# Reading a nanobody interface on an Smr domain protein

The target is an Smr domain-containing protein from the Terrabacteria group, and the sequence may cover just one domain.

Target sequence: MYRVDLHLKGETTESALYHLKQAIALSRKQHEKVLCAIVGYGSRGGTHKIQTAVLQELAVLKEKKQVKDYIIGSDMDLFSPRYQQLKGKEWIPEEVKRAKNPGEVIIIL

Starting nanobody (VHH): QVQLVETGGGLVQPGGSLRLSCTASGFTFIFSKMTWYRQAPGKQRELVAVIYSSDNSANYTDSVRGRFTISRDNTKNMVYLQMNSLKPEDTAVYYCNVNGSDSWGQGTQVTVSS

Computed backbone of the complex, before any changes:
């Protein structure tokens, strides 16, 4: 499983989306099934814009079938109907299921 | 740092409706699952409804399913609980919560009494 950090110092919305798309392409080339995107948590201003842009882009990529699915780490609980459905269809590494990190988005390729 | 303010409670007759609101700040709202809990006197706080951040999907405890609807407005950082067909058993202080954290507001009292 690859990890990409989209919340580096000085990151812009445009550069974060570029790095996301590069990480997706690399993960596919390497036959990885899951990519973890680190978008950060709790920042003001520019970080909120990156988080919003990443979610919007992933929704577009899912609609275009360029990714299978995605889920924010804190949404991975047994009460979630979406997580139960996803968990039954897709392999998700145990370390991310345990961590449930709200600053991460788990991308199914 | 996390601030949660619940409003919209009140006294209502059985069969009535109320809409609770939760104003949230101090965390990344669009990445947070939001939950309504309630606590009746002498009882443990119990889960009522949750709304997830990835897709705005929701789930409910069985006692409120079909009667209550959780929703969110990410532009206003607000979470709502529409409560219909209220019963005396719904009488409690209602709290919103972020990501299952230990941060709590003062809650809002809902009283359903004939």
């Amino acid at each position: 499983m690859y990890r990409v950090d989209l919340h580096l110092k000085g990151e812009t919305t445009e550069s974060a989306l570029y790095h996301l798309k590069q990480a997706i392409a690399l993960s596919r080339k390497q036959h990885e099934k899951v990519l973890c995107a680190i978008v950060g948590y709790g920042s003001r201003g520019g970080t909120h814009k990156i988080q919003t842009a990443v979610l919007q882009e992933l929704a577009v990529l899912k609609e275009k079938k360029q990714v299978k699915d995605y889920i924010i780490g804190s949404d991975m609980d047994l009460f979630s109907p979406r997580y139960q459905q996803l968990k039954g269809k897709e392999w998700i590494p145990e370390e991310v299921k345990r961590a449930k990190n709200p600053g991460e988005v788990i991308i199914i390729l | 740092q996390v601030q949660l303010v619940e409003t919209g409670g009140g006294l209502v007759q059985p069969g009535g409706s109320l809409r609770l609101s939760c104003t949230a700040s101090g965390f990344t709202f669009i990445f947070s699952k939001m939950t309504w809990y309630r606590q009746a006197p002498g009882k443990q706080r119990e889960l009522v409804a949750v709304i997830y951040s990835s897709d705005n999907s929701a789930n409910y405890t069985d006692s409120v399913r079909g009667r209550f609807t959780i929703s969110r407005d990410n532009t206003k950082n607000m979470v709502y609980l529409q409560m219909n067909s209220l019963k005396p058993e719904d009488t409690a202080v209602y709290y919103c919560n972020v990501n299952g954290s230990d941060s709590w507001g003062q809650g809002t009292q809902v009283t359903v009494s004939s």

The site spans target loop residues V39 to S43, helical H48, Q51, T52 and L55, strand residues Y70 to I72, a stretch from S74 to R82, and loop residues P102 and G103. Nanobody positions are numbered sequentially, without an antibody numbering scheme.

Every structure and verdict here is a computed prediction, untested by experiment. Each variant is built from the working design, the best so far, and compared with it.

## 1. Positions 28, 31 and 99

Problem: What happens with T to Y at position 28 and F to I at position 31, in CDR1, plus N to Q at position 99, in CDR3?

Solution: The variant scores far below the starting design, which stays. No reliable binding arrangement emerges. Previously, binder T28 lay against target Y41 and Q51, F31 nestled among target V39, L55 and I72, and N99 hydrogen-bonded to Y41. We cannot tell which change is responsible.

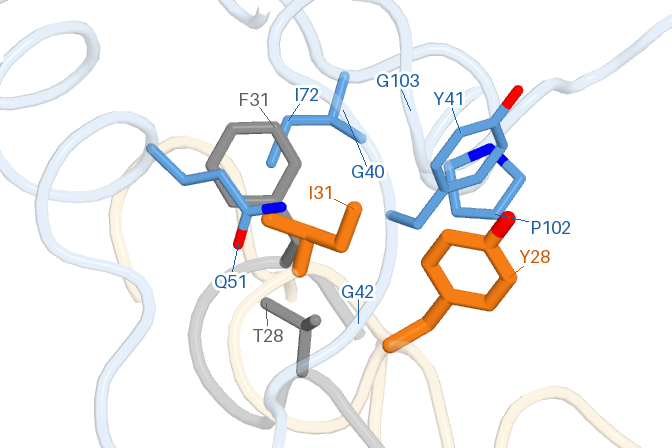
F to I at position 31 and T to Y at position 28 near target Y41, Q51 and I72, with old side chains gray, new ones orange and target residues blue. In every panel, a dashed line is a polar contact in that particular model; the description keeps to bonds found in a majority of the models.

## 2. Position 54

Problem: How does S to T at position 54, in CDR2, fare?

Solution: The calculation strongly favors it, and it becomes the working design. Like serine, T54 hydrogen-bonds to target D75 and the I72 backbone, but it also touches target Y70, I71 and R82. The extra methyl group probably fills space while preserving the polar contacts, outweighing binder N59's lost contact with target P81.

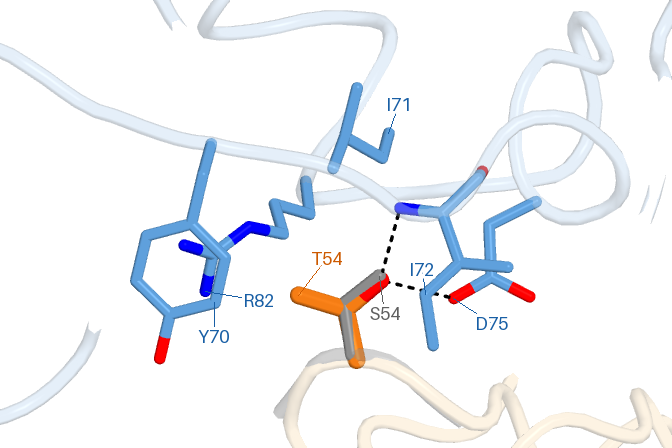
S to T at position 54, with target Y70, I71, I72, D75 and R82.

## 3. Positions 32, 33 and 52

Problem: What follows from S to V at position 32 and K to T at position 33, in CDR1, with Y to V at position 52, in CDR2?

Solution: This variant scores far below the working design and is dropped. Its placement is uncertain. The changes remove binder S32's hydroxyl, which bonded to target Y41, K33's charge, which paired with target D77, and Y52's ring, which covered target D75, D77 and F79 to P81. Any of these losses could matter.

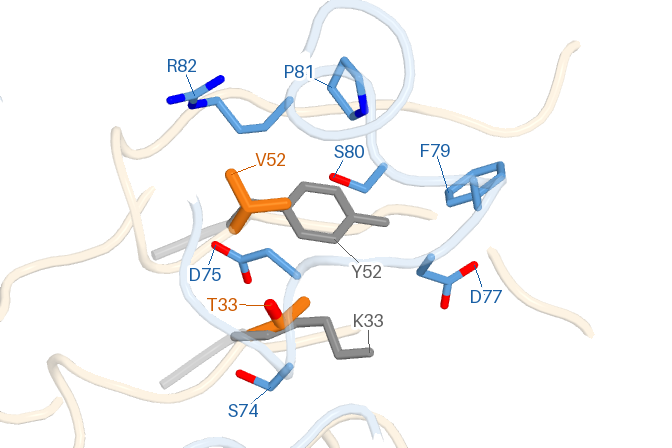
Y to V at position 52 and K to T at position 33, with target D75, D77, F79 and S80.

## 4. Position 28

Problem: What does T to S at position 28, in CDR1, do?

Solution: It scores above the working design and replaces it. S28 keeps the contact with target Y41 and the hydrogen bond to Q51, and now rests against G42 instead of bonding to its backbone. Shedding the methyl may let the hydroxyl fit more comfortably, though the contacts alone do not establish why.

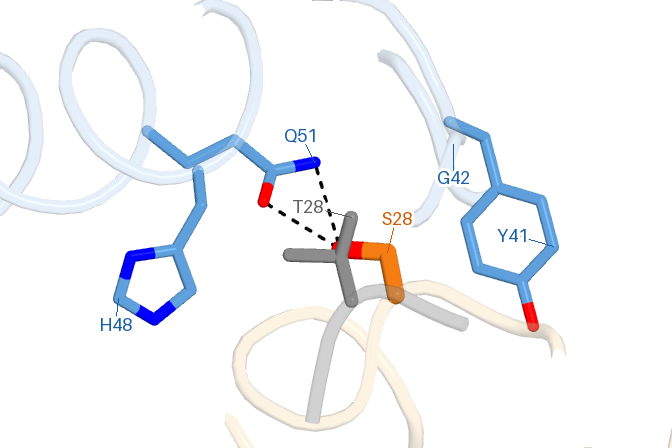
T to S at position 28, with target Y41, G42, H48 and Q51.

## 5. Position 52

Problem: How is Y to W at position 52, in CDR2, judged?

Solution: It is heavily disfavored by the calculation, so Y52 stays. Tryptophan still touches target D75, D77, F79 and S80, but loses the P81 contact and tyrosine's hydrogen bonds to D77 and the S80 backbone. Binder L47, V50 and N59 also stop pressing against target F79. The larger ring, lacking a hydroxyl, seems to unsettle the whole patch.

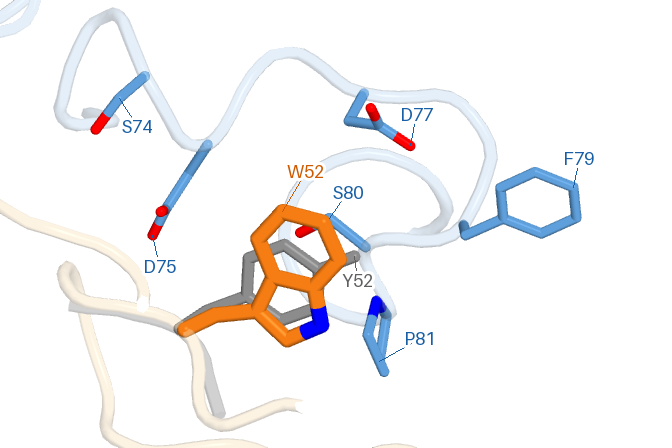
Y to W at position 52, with target D75, D77, F79, S80 and P81.

## 6. Positions 26, 28 and 52

Problem: What about G to S at position 26, S to G at position 28 and Y to G at position 52, across CDR1 and CDR2?

Solution: The combination scores far below the working design and is set aside. The prediction settles on no convincing complex. Binder G26 only grazed target S43, whereas S28 bonded to target Q51 and Y52 made broad contact around D77. Losing those side chains is a plausible cause, but no change is isolated.

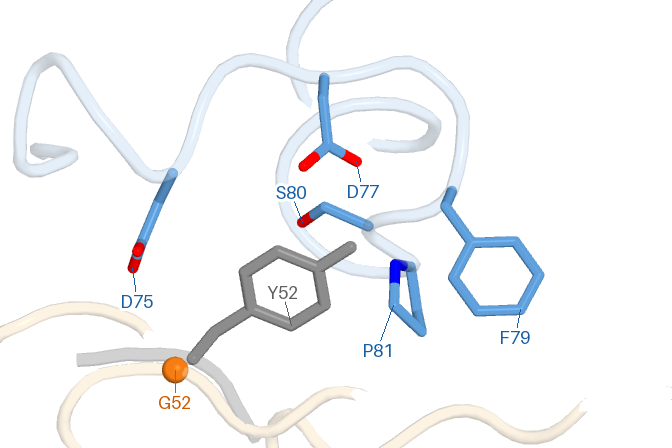
Y to G at position 52, overlaid on the earlier design's pose, with target D75, D77, F79, S80 and P81.

## 7. Position 53

Problem: Where does S to A at position 53, in CDR2, leave us?

Solution: The two designs score about level, and the working design stays. A53 loses serine's side-chain hydrogen bond to target D75 but retains the backbone one, while binder I30 loses contact with target Q51. The hydroxyl appears dispensable here.

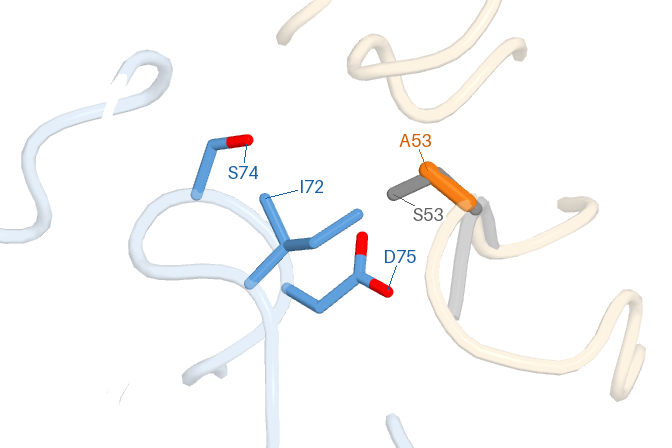
S to A at position 53, with target I72, S74 and D75.

## 8. Position 59

Problem: What comes of N to E at position 59, in CDR2?

Solution: The calculation disfavors it, and N59 remains. E59 touches target F79 and P81 but loses asparagine's hydrogen bond to the F79 backbone. Unlike an amide, a charged carboxylate cannot donate to a backbone carbonyl, which may explain this. Elsewhere, binder S28 gains a backbone bond to target Y41, but S32 loses its bond to Y41, I30 leaves Q51 and Y52 leaves F79.

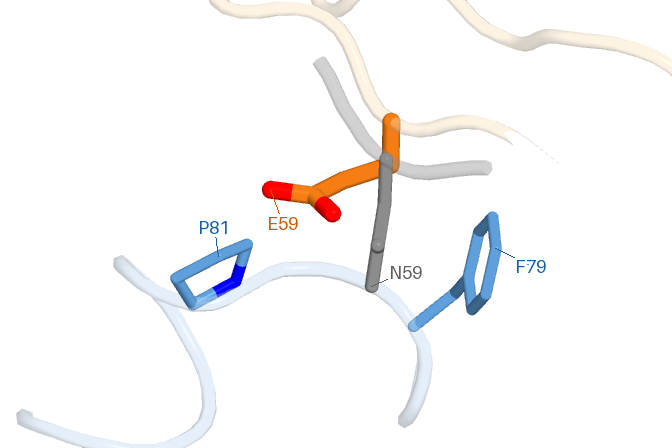
N to E at position 59, with target F79 and P81.

## 9. Position 53

Problem: How does S to N at position 53, in CDR2, compare?

Solution: It scores far below the working design and is discarded. N53 keeps the backbone bond to target D75 and reaches I72, but loses the side-chain bond. Binder F31 loses its hold on target V39 and S74, and I30 on Q51. Since alanine tolerated losing the hydroxyl, bulk that disturbs CDR1 is the likelier cause.

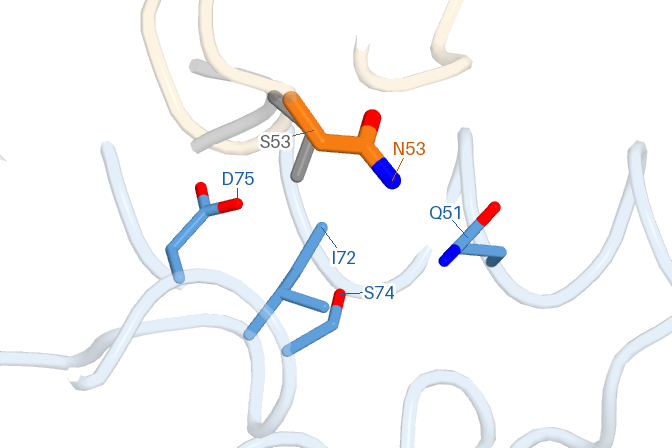
S to N at position 53, with target Q51, I72, S74 and D75.

## 10. Positions 52, 55 and 98

Problem: What results from Y to H at position 52 and D to Y at position 55, in CDR2, with V to Y at position 98, in CDR3?

Solution: The calculation strongly disfavors the set, and none of it is kept. No dependable pose is found. Histidine is shorter than the tyrosine that bonded to target D77 and S80, and Y55 lacks the charge for D55's salt bridge with target R82. Binder V98 had only brushed target Y41. Their separate effects are unknown.

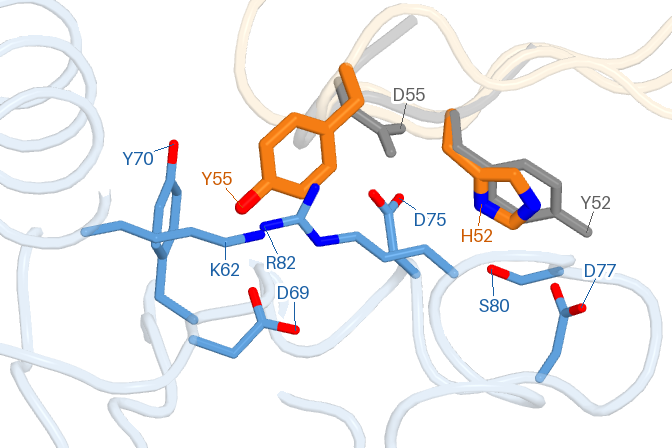
Y to H at position 52 and D to Y at position 55, overlaid on the earlier design's pose, with target D75, D77, S80 and R82.

## 11. Positions 53, 54 and 99

Problem: What if we make S to G at position 53, T to G at position 54 and N to G at position 99, across CDR2 and CDR3?

Solution: The variant lands far below the working design, which stands. It cannot be placed with confidence. Gone are the hydroxyls of binder S53 and T54, which bonded to target D75, and N99's amide, which bonded to target Y41 and S74. Glycine may also loosen the loops.

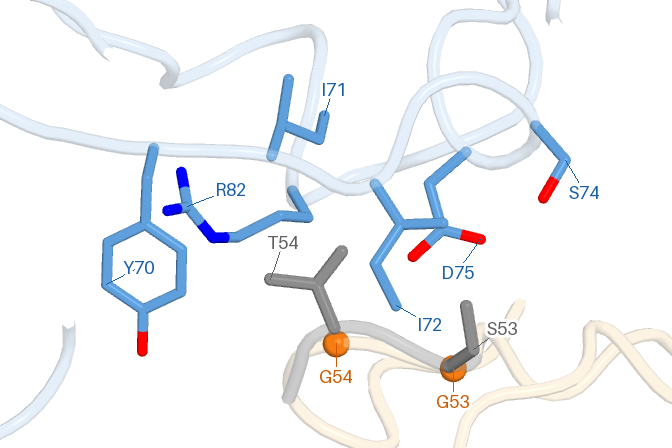
T to G at position 54 and S to G at position 53, with target Y70, I72, D75 and R82.

## 12. Position 28

Problem: What is the effect of S to A at position 28, in CDR1?

Solution: Alanine scores below serine, so S28 stays. A28 still touches target Y41 and forms a backbone-to-backbone bond with it, but loses the G42 contact and the hydrogen bond to Q51. Small size alone seems insufficient without the hydroxyl.

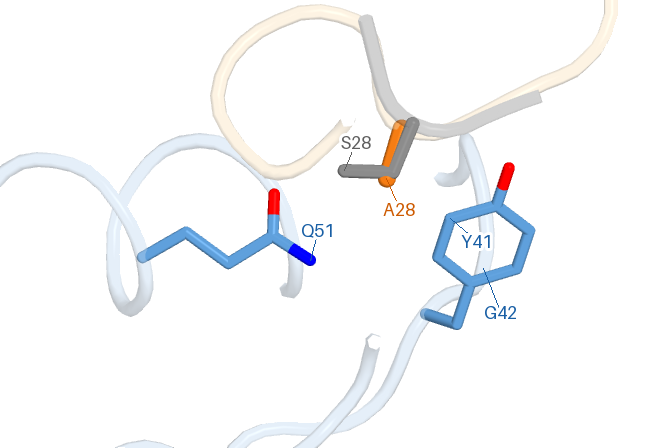
S to A at position 28, with target Y41, G42 and Q51.

## 13. Position 33

Problem: How does the calculation treat K to P at position 33, in CDR1?

Solution: Proline is heavily disfavored, and K33 is retained. The complex has no trustworthy arrangement. Lysine formed a salt bridge with target D77. Proline removes that charge and also constrains the backbone, so either effect could be responsible.

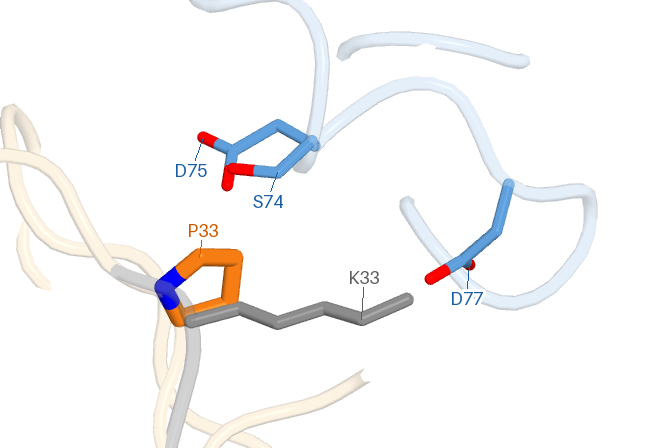
K to P at position 33, overlaid on the earlier design's pose, with target S74, D75 and D77.

## 14. Position 54

Problem: What happens with T to V at position 54, in CDR2?

Solution: Valine scores far below threonine and is not adopted. V54 touches target Y70 and I72 and keeps the backbone bond to D75, but loses the side-chain bonds to D75 and the I72 backbone, along with the I71 and R82 contacts. Binder Y52 also leaves target F79 and P81. Because valine nearly matches threonine in shape, the missing hydroxyl is the likely cause.

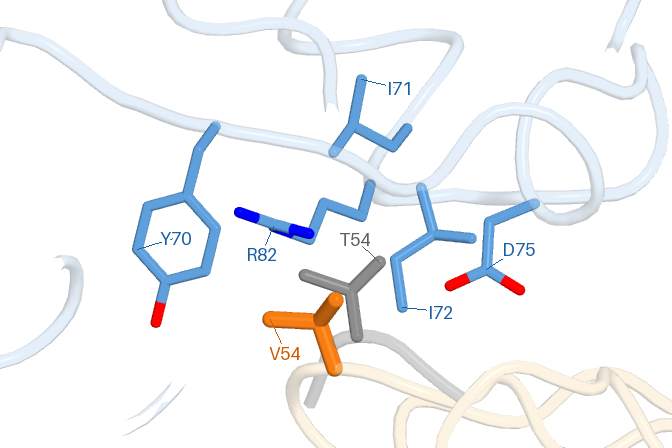
T to V at position 54, with target Y70, I71, I72, D75 and R82.

## 15. Position 31

Problem: How does F to I at position 31, in CDR1, fare alone?

Solution: The calculation shows no real preference, so F31 stays. I31 still meets target Y41, Q51 and I72 and keeps the backbone bond to S74, but no longer reaches V39, L55 or V105. Binder S32 and N99 lose their bonds to Y41, while S28 gains one to the target G42 backbone. The aromatic ring appears optional, and this change alone does not explain variant 1.

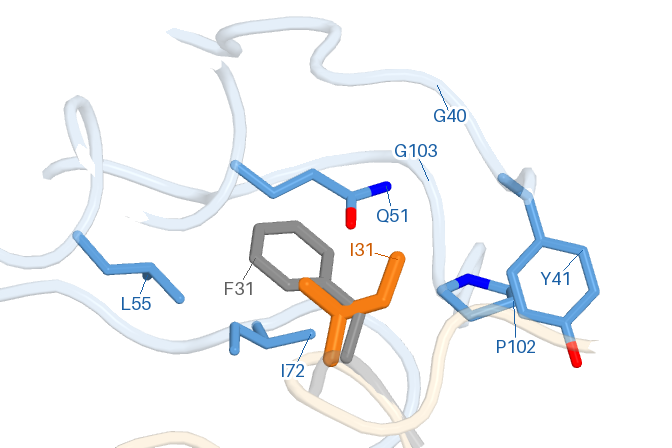
F to I at position 31, with target Y41, Q51, L55 and I72.

## 16. Positions 31, 53 and 56

Problem: What follows from F to Q at position 31, in CDR1, with S to A at position 53 and N to G at position 56, in CDR2?

Solution: This variant is favored by the calculation, and all three changes enter the working design. Q31 gives up target V39, L55 and V105, keeps Y41, I72 and S74, and adds hydrogen bonds to Q51 and the backbones of G40 and P102. A53 retains only its backbone bond to target D75, and position 56 has no lasting contact before or after. The new bonds are an attractive explanation, especially as A53 alone was neutral, but Q31 and G56 are never tested separately.

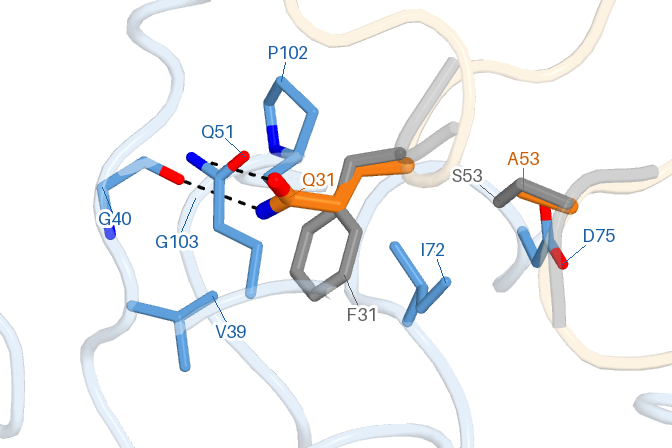
F to Q at position 31 and S to A at position 53, with target G40, Q51, I72, D75 and P102.

## 17. Position 28

Problem: What does S to Y at position 28, in CDR1, bring?

Solution: It scores far below the working design, which keeps S28. Tyrosine spreads over target Y41, G42, H48 and Q51, yet loses the hydrogen bonds to Q51 and the Y41 backbone. Binder Q31 also loses contact with target I72. The ring probably crowds the loop, and may have contributed in variant 1 too.

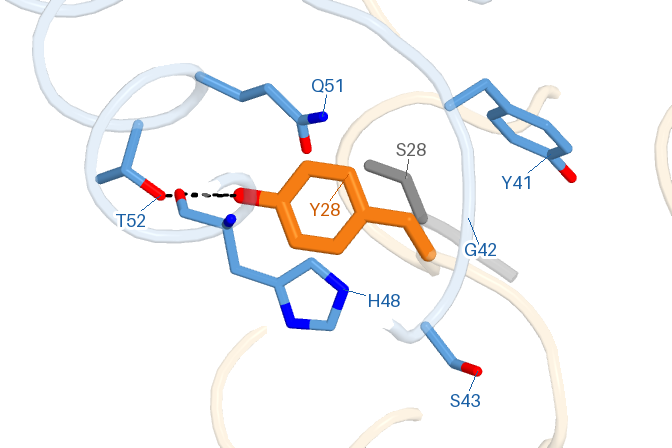
S to Y at position 28, with target Y41, G42, H48 and Q51.

## What this target wants from a binder

The best design is variant 16, which scores far above the start and has a confidently predicted interface. It carries T to S at position 28, F to Q at position 31, S to A at position 53, S to T at position 54 and N to G at position 56.

Final sequence: QVQLVETGGGLVQPGGSLRLSCTASGFSFIQSKMTWYRQAPGKQRELVAVIYATDGSANYTDSVRGRFTISRDNTKNMVYLQMNSLKPEDTAVYYCNVNGSDSWGQGTQVTVSS

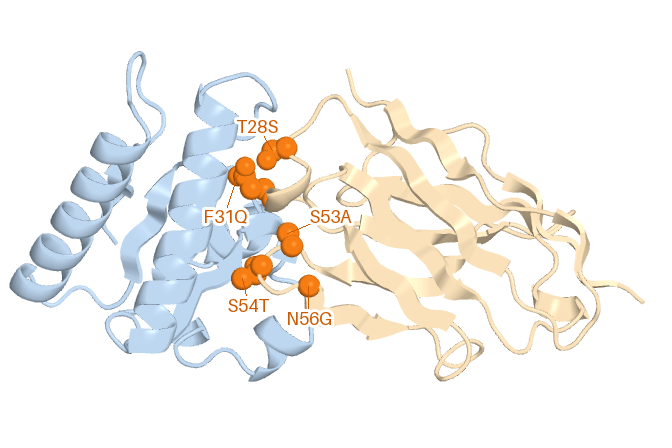
The final complex, with the target pale blue, the binder pale orange and the side chains that differ from the start as orange spheres.

In CDR1, the predictions favor a small hydroxyl-bearing residue at position 28, bonding to target Q51. Position 31 accepts phenylalanine or isoleucine, and the best design uses glutamine to reach the target backbone at G40 and P102. Binder K33 supplies a positive charge opposite target D77.

In CDR2, they favor tyrosine at position 52 for its ring and its bonds to target D77 and S80, and a small residue at position 53. Position 54 prefers threonine, combining a hydroxyl for target D75 and I72 with a methyl for packing. Position 59 prefers asparagine to glutamate beside target F79.

Other modelled contacts are never tested singly: binder D55 with target R82, S32 and N99 with Y41, I30 with the helix around Q51, and L47 and V50 with F79.

The predictions argue against extra bulk at positions 28, 52 and 53, proline at 33, and losing the hydroxyl at 28 or 54. Overall, they favor side chains that fit closely while preserving the hydrogen bonds around them.